Q: The target is bacterial D-sedoheptulose-7-phosphate isomerase: MLSCGNGGSHCDAMHFAEELTGRYRENRPGYPAIAISDVSHISCVGNDFGYDHIFSRYVEAVGREGDVLLGISTSGNSGNVIKAIEAAREKGMKVITLTGKDGGKMAGTADIEIRVPHFGYADRIQEIHIKVIHILIQLIEKEMAK

The starting antibody Fv, with its heavy (HC) and light (LC) chains each numbered sequentially, is: VH: QVQLKQSDAELVKPGASVKISCKASGYTFTNYLMHWVKQKPEQGLDWIGYILPSNGNAKYNEKFKDKVTLTADKSSSTASMHLNSLTSEDSAVYFCKRRSPKTSYWGQGTTLTVSS VL: DILMTQSHKFMSTSVGDRVSITCKASQDLYPYLAWYQQKPGRSPKVLIYSASNRQTGVPDRFTGSGSGTDFTLTISNVQSEDLTDYFCQQTYPFSDTFGVGTKLELK

A: Every structure and binding outcome discussed here is computed rather than measured.

Q: The first round is HC L52F, at a CDR-H2 leucine resting against target R89. What is the predicted consequence for binding?

A: Reduced binding. The phenylalanine keeps R89 and reaches target T109, but LC Y92 loses its hydrogen bond to target K83. The larger ring may disturb the fit elsewhere. The starting design remains the baseline.

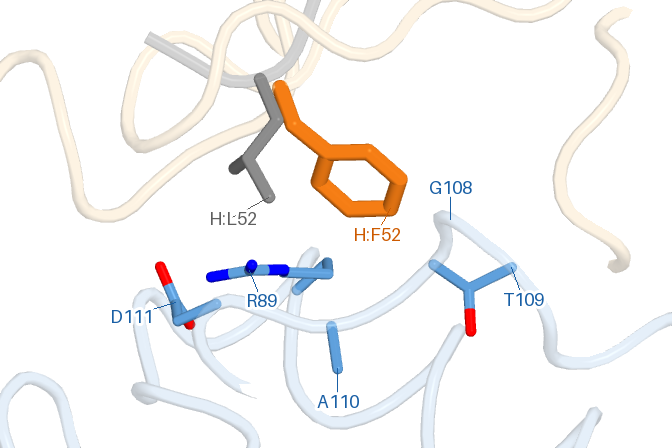
HC L52F beside target R89 and G108 to D111, with the old side chain gray, the new one orange and target residues blue. Each close-up shows one of several predicted models, with close polar atoms joined by dashes; the discussion ignores those that don't recur across predictions.

Q: HC N57 only grazes target G108 and A110. How does N57D affect complex formation?

A: It is predicted to be disfavoured. The aspartate grazes just A110, while HC T30 loses a hydrogen bond to target K94 and HC R99 its packing against target E90. A negative charge may be unwelcome near target D111.

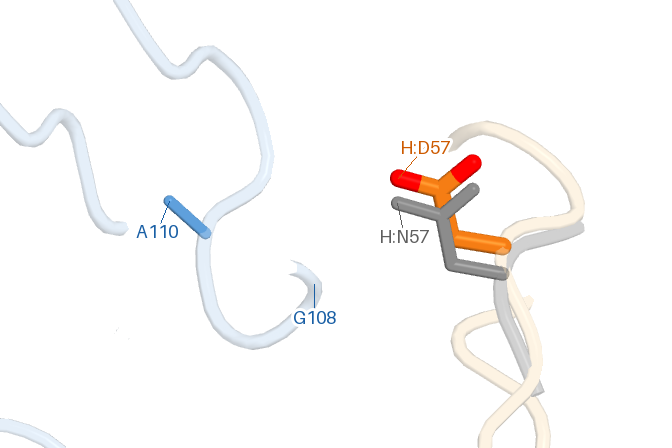
HC N57D with target G108 and A110.

Q: HC P101, in CDR-H3, lies against target E90. Is P101G a stronger or weaker binder than the baseline?

A: Weaker, by prediction. Glycine retains only faint contact with E90. Removing the proline ring probably costs both contact surface and loop rigidity.

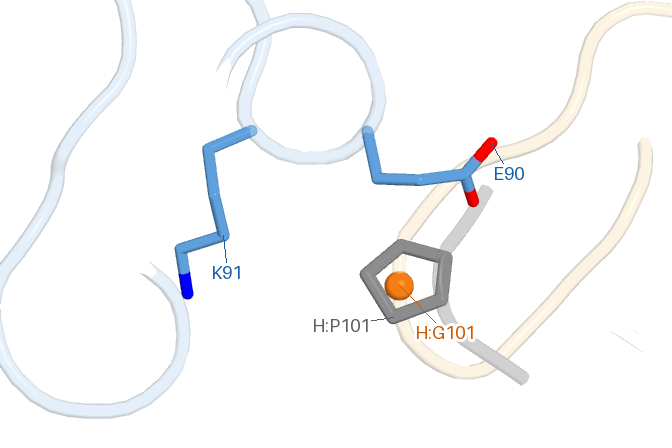
HC P101G with target E90 and K91.

Q: HC N55 hydrogen-bonds to the backbone of target A110 and D111. What would you anticipate from N55D?

A: A large predicted decline, with no reliable model of the complex. Asparagine's amide can donate hydrogen bonds, whereas aspartate cannot and may also be repelled by D111.

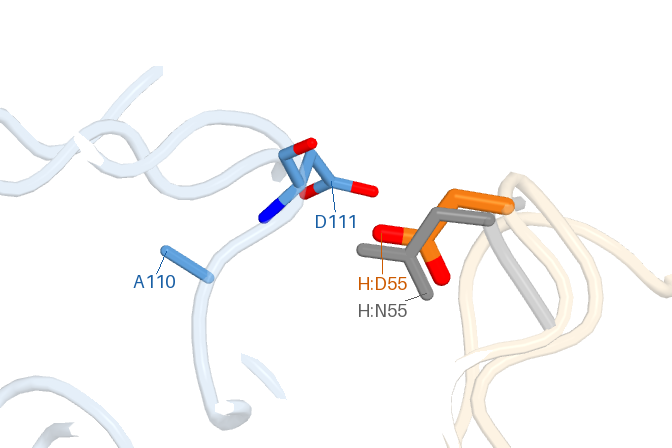
HC N55D with target A110 and D111.

Q: LC P93, in CDR-L3, contacts target I82, K83 and E86. Is P93N an upgrade over the baseline?

A: Yes, a predicted upgrade, and it becomes the baseline. The asparagine sits against target I82 and K105. HC L33 and Y50 gain contact with target T109, and Y50 bonds to the target A107 backbone, although HC T30 and N31 lose hydrogen bonds to target K94 and G92, respectively. Releasing proline's backbone constraint may let the loops settle better.

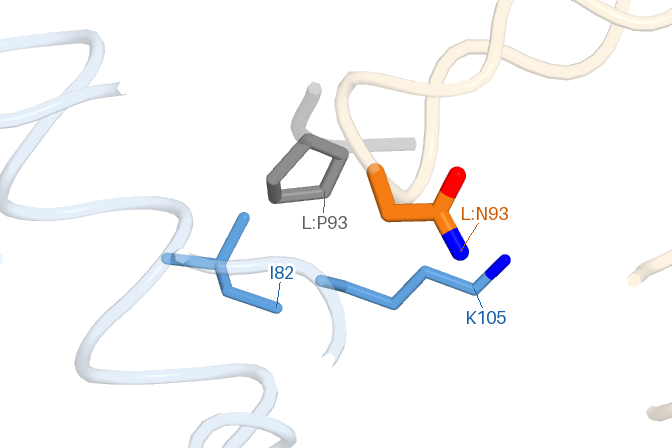
LC P93N with target I82 and K105, the old binder overlaid on the new pose.

Q: LC F94 now touches target I82, I85, E86 and T109. How would you summarise the effect of F94Y?

A: Reduced binding is predicted. The binder shifts, with the tyrosine lying against target E86 and E90 and hydrogen-bonding to the E86 backbone. HC T28 and N31 gain contacts, but HC L33 and Y50 lose their recent ones. The hydroxyl may be poorly suited to the nonpolar patch around the isoleucines.

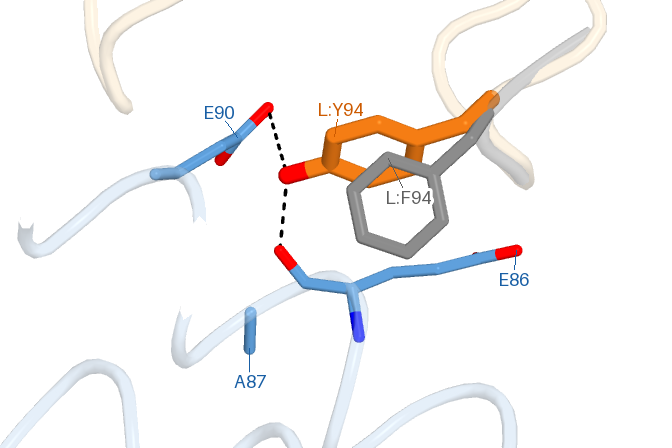
LC F94Y with target E86, A87 and E90, the old binder overlaid on the new pose.

Q: In this baseline, HC P101 meets target E86 and E90. What does P101K do to complex formation?

A: It is predicted to be strongly disfavoured, and no dependable pose emerges. Lysine might seem a match for two glutamates, but together with the glycine result, this suggests that proline's shape matters more.

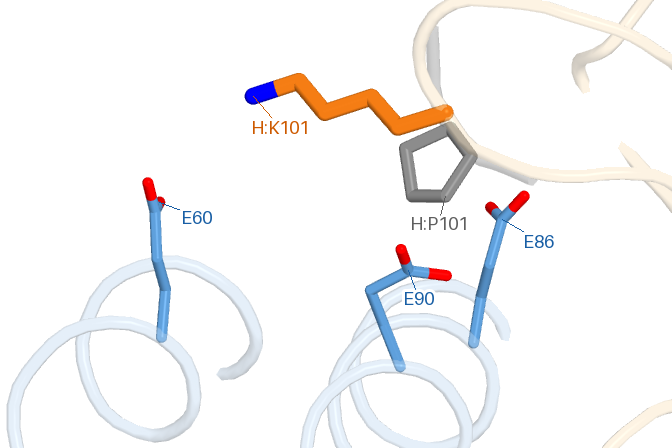
HC P101K with target E60, E86 and E90, the variant overlaid on the earlier design's pose.

Q: HC S100 hydrogen-bonds to target E90. Does S100R bind more strongly or more weakly?

A: More weakly, as modelled. The binder moves and the arginine hardly reaches E90. HC N31 and Y32 gain contacts, while HC L33 and Y50 let go of target T109. Arginine may be too long for the space where serine makes its bond.

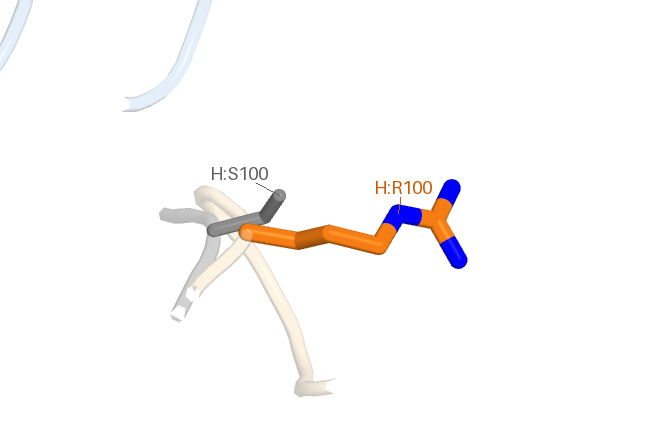
HC S100R, the old binder overlaid on the new pose, with no target residue near enough to draw.

Q: LC F94 still rests on target I82, I85, E86 and T109. What would you expect from F94L?

A: A predicted improvement, so it joins P93N in the baseline. The pose changes, placing the leucine against target E86, R89 and E90. HC T30 and N31 recover hydrogen bonds to target K94 and G92, while contacts including HC L33 with target T109 disappear. Tyrosine also moves the binder, so movement alone is not the explanation. Leucine may fit better against the carbon stretches of these charged side chains.

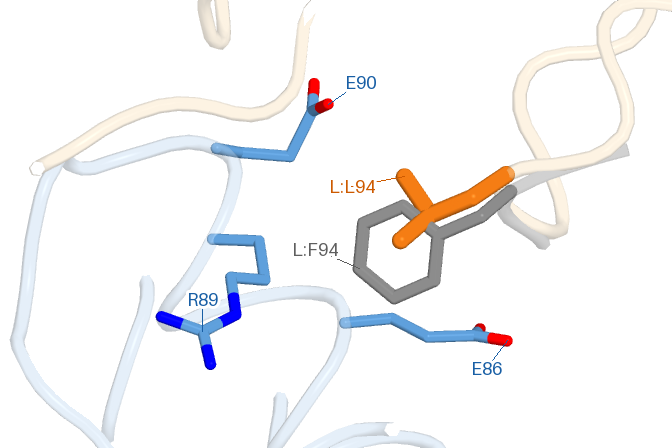
LC F94L with target E86, R89 and E90, the old binder overlaid on the new pose.

Q: HC L52 now lies against target R89 and D111. Is L52K an upgrade?

A: No, it is a large predicted downgrade, without a trustworthy pose. Lysine could in principle pair with D111, but it puts a positive charge beside R89, where a nonpolar side chain probably fits better.

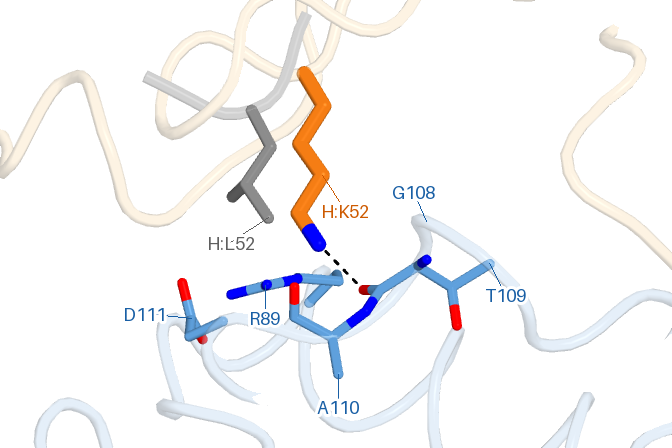
HC L52K with target R89 and G108 to D111.

Q: LC Y32, in CDR-L1, touches target H53 and hydrogen-bonds to target E60. What does Y32K mean for binding?

A: Enhanced binding is predicted, and the swap is carried forward. The lysine forms a salt bridge with E60, while LC Y30 takes up contact with H53. The likely benefit is gaining a charge pair while keeping the histidine covered.

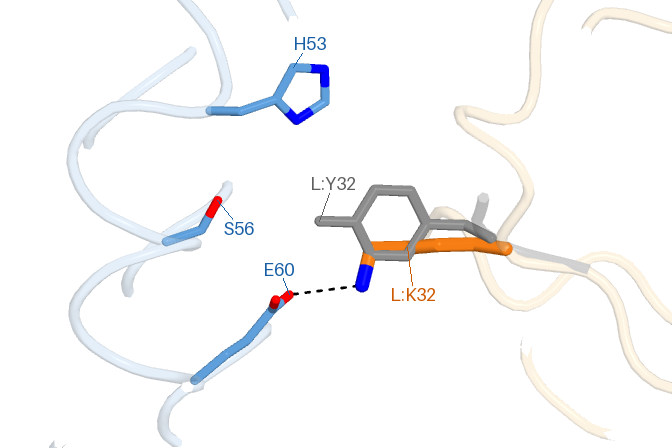
LC Y32K with target H53, S56 and E60.

Q: LC N93 now only brushes target K83 and E86. How does the reversal N93P affect complex formation?

A: It is predicted to be disfavoured, so asparagine stays. The proline just skims E86. HC K59 and LC Y30 gain hydrogen bonds to target A107 and R57, respectively, but LC Y92 loses its backbone bond to target K83. Proline may restrict how that neighbouring backbone can sit.

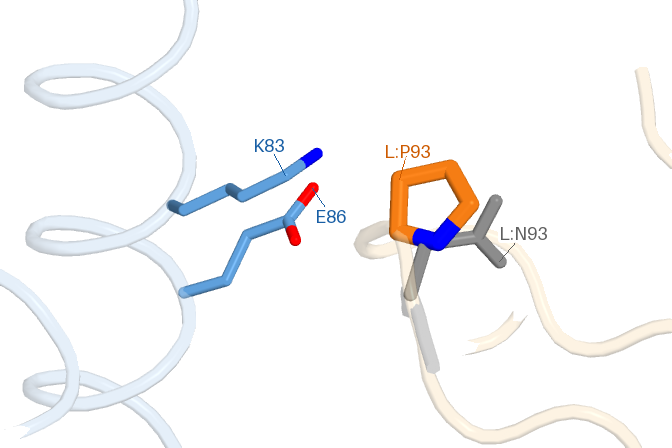
LC N93P with target K83 and E86.

Q: HC L33, in CDR-H1, leans on target R89. Is L33W stronger or weaker than the baseline?

A: Much weaker, by prediction. Tryptophan touches target E86, R89 and T109, and HC T28 gains a hydrogen bond to target E65, but LC L94 loses R89. The bulky ring may crowd that leucine, though the contacts alone do not explain so large a drop.

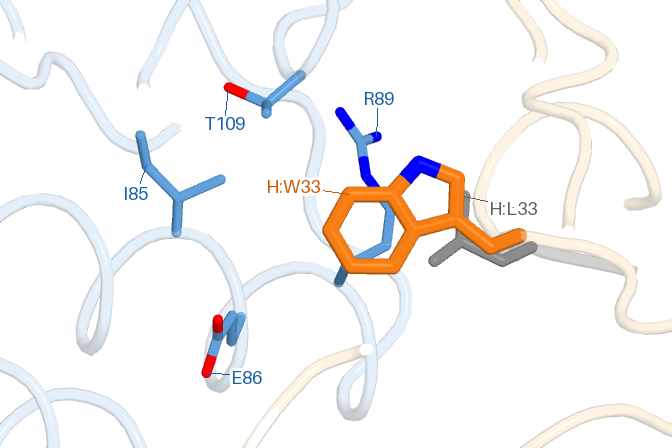
HC L33W with target I85, E86, R89 and T109.

Q: HC N55 bonds to the target A110 and D111 backbone in this baseline too. What would you anticipate from N55E?

A: A decline in predicted binding. Glutamate makes only glancing contact with both residues, and HC L52 loses its packing against D111. Like aspartate, it replaces a hydrogen-bond donor with a negative charge, which this loop seems to tolerate poorly.

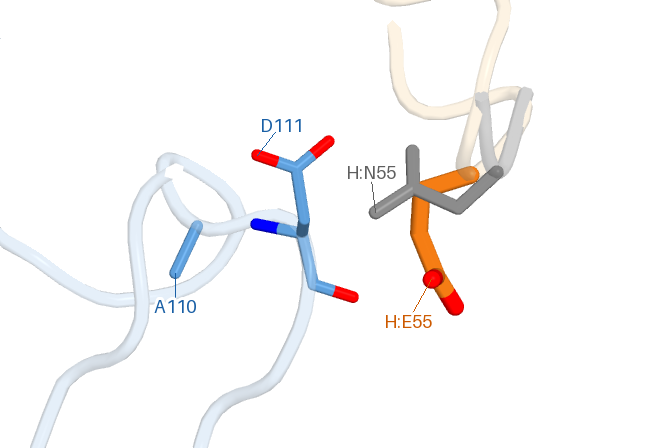
HC N55E with target A110 and D111.

Q: HC Y32 lies across target E65, E90, K91 and G92 and hydrogen-bonds to E65. Is HC Y32A an upgrade?

A: No, a predicted downgrade. Alanine holds no consistent contact with the target, and HC N31 loses its bond to the G92 backbone. The ring probably supplies surface of its own and also steadies its neighbour.

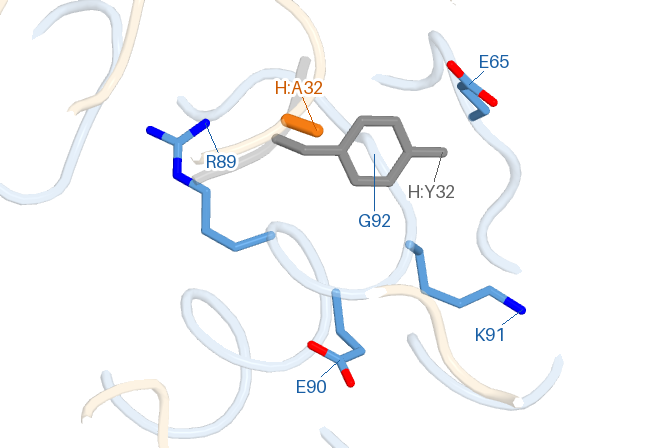
HC Y32A with target E65 and R89 to G92.

Q: LC L94 contacts target E86 and R89. What is the binding consequence of L94V?

A: Binding is predicted to fall. Valine keeps E86 but loses R89, and HC L52 no longer rests against target D111. Valine is probably too short to span the surface that leucine covers.

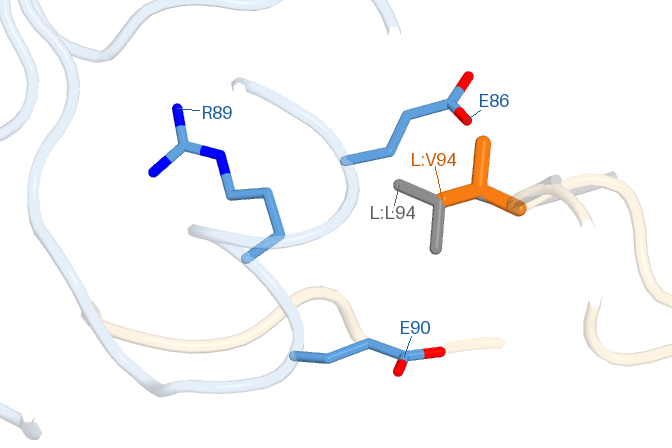
LC L94V with target E86, R89 and E90.

Q: HC L52 sits against target R89 and D111 in the baseline. What does L52V do to complex formation?

A: It is predicted to leave it about unaffected, and the baseline keeps leucine. Valine lightly brushes target R89 and G108 to D111, while HC N31 and N57 lose bonds to the backbone of target G92 and G108. The contacts do not explain why this costs so little, but a modest aliphatic side chain may be enough here.

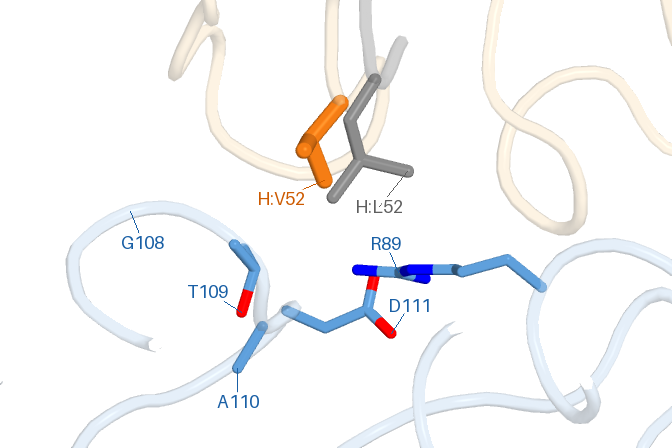
HC L52V with target R89 and G108 to D111.

Q: Which design comes out best overall?

A: The one carrying LC Y32K/P93N/F94L, with HC unchanged. It is predicted to bind far better than the start, and its interface is modelled with confidence. Its sequence is: VH: QVQLKQSDAELVKPGASVKISCKASGYTFTNYLMHWVKQKPEQGLDWIGYILPSNGNAKYNEKFKDKVTLTADKSSSTASMHLNSLTSEDSAVYFCKRRSPKTSYWGQGTTLTVSS VL: DILMTQSHKFMSTSVGDRVSITCKASQDLYPKLAWYQQKPGRSPKVLIYSASNRQTGVPDRFTGSGSGTDFTLTISNVQSEDLTDYFCQQTYNLSDTFGVGTKLELK

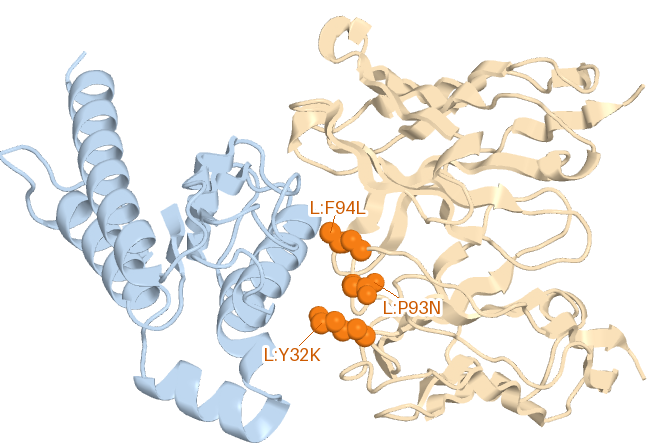
The whole final complex, with the target pale blue, the binder pale orange and the side chains that differ from the start as orange spheres.

Q: What does this target want from a binder?

A: The predictions favour medium-sized nonpolar side chains against the charged helix bearing target E86, R89 and E90. Leucine does best among the residues tried at LC 94 and HC 33, leucine or valine serves at HC 52, and proline is preferred at HC 101.

Around that helix, they favour neutral polar groups that bond to the target's backbone: HC N55 with A110 and D111, HC N57 with G108, and HC N31 with G92. HC Y32 adds a broad aromatic surface and a hydrogen bond to target E65. HC T30 and N31 also hold target K94, and HC S54 holds target D111, though no swap tests those positions.

Positive charge suits the places where it reaches an acid, as LC K32 does with target E60 and HC R99 with target E90. Nearby, LC Y30 and Y92 cover target H53, and asparagine is favoured over proline at LC 93, perhaps because it leaves the loop freer to adjust.

The predictions disfavour acids at HC 55 and 57, long basic side chains at HC 52, 100 and 101, and aromatic rings at HC 33, HC 52 and LC 94. They also disfavour trimming HC Y32, HC P101 or LC L94. Neither a nearby opposite charge nor a wider set of contacts is enough to improve predicted binding, since the side chain apparently must also fit its site and leave its neighbours well placed.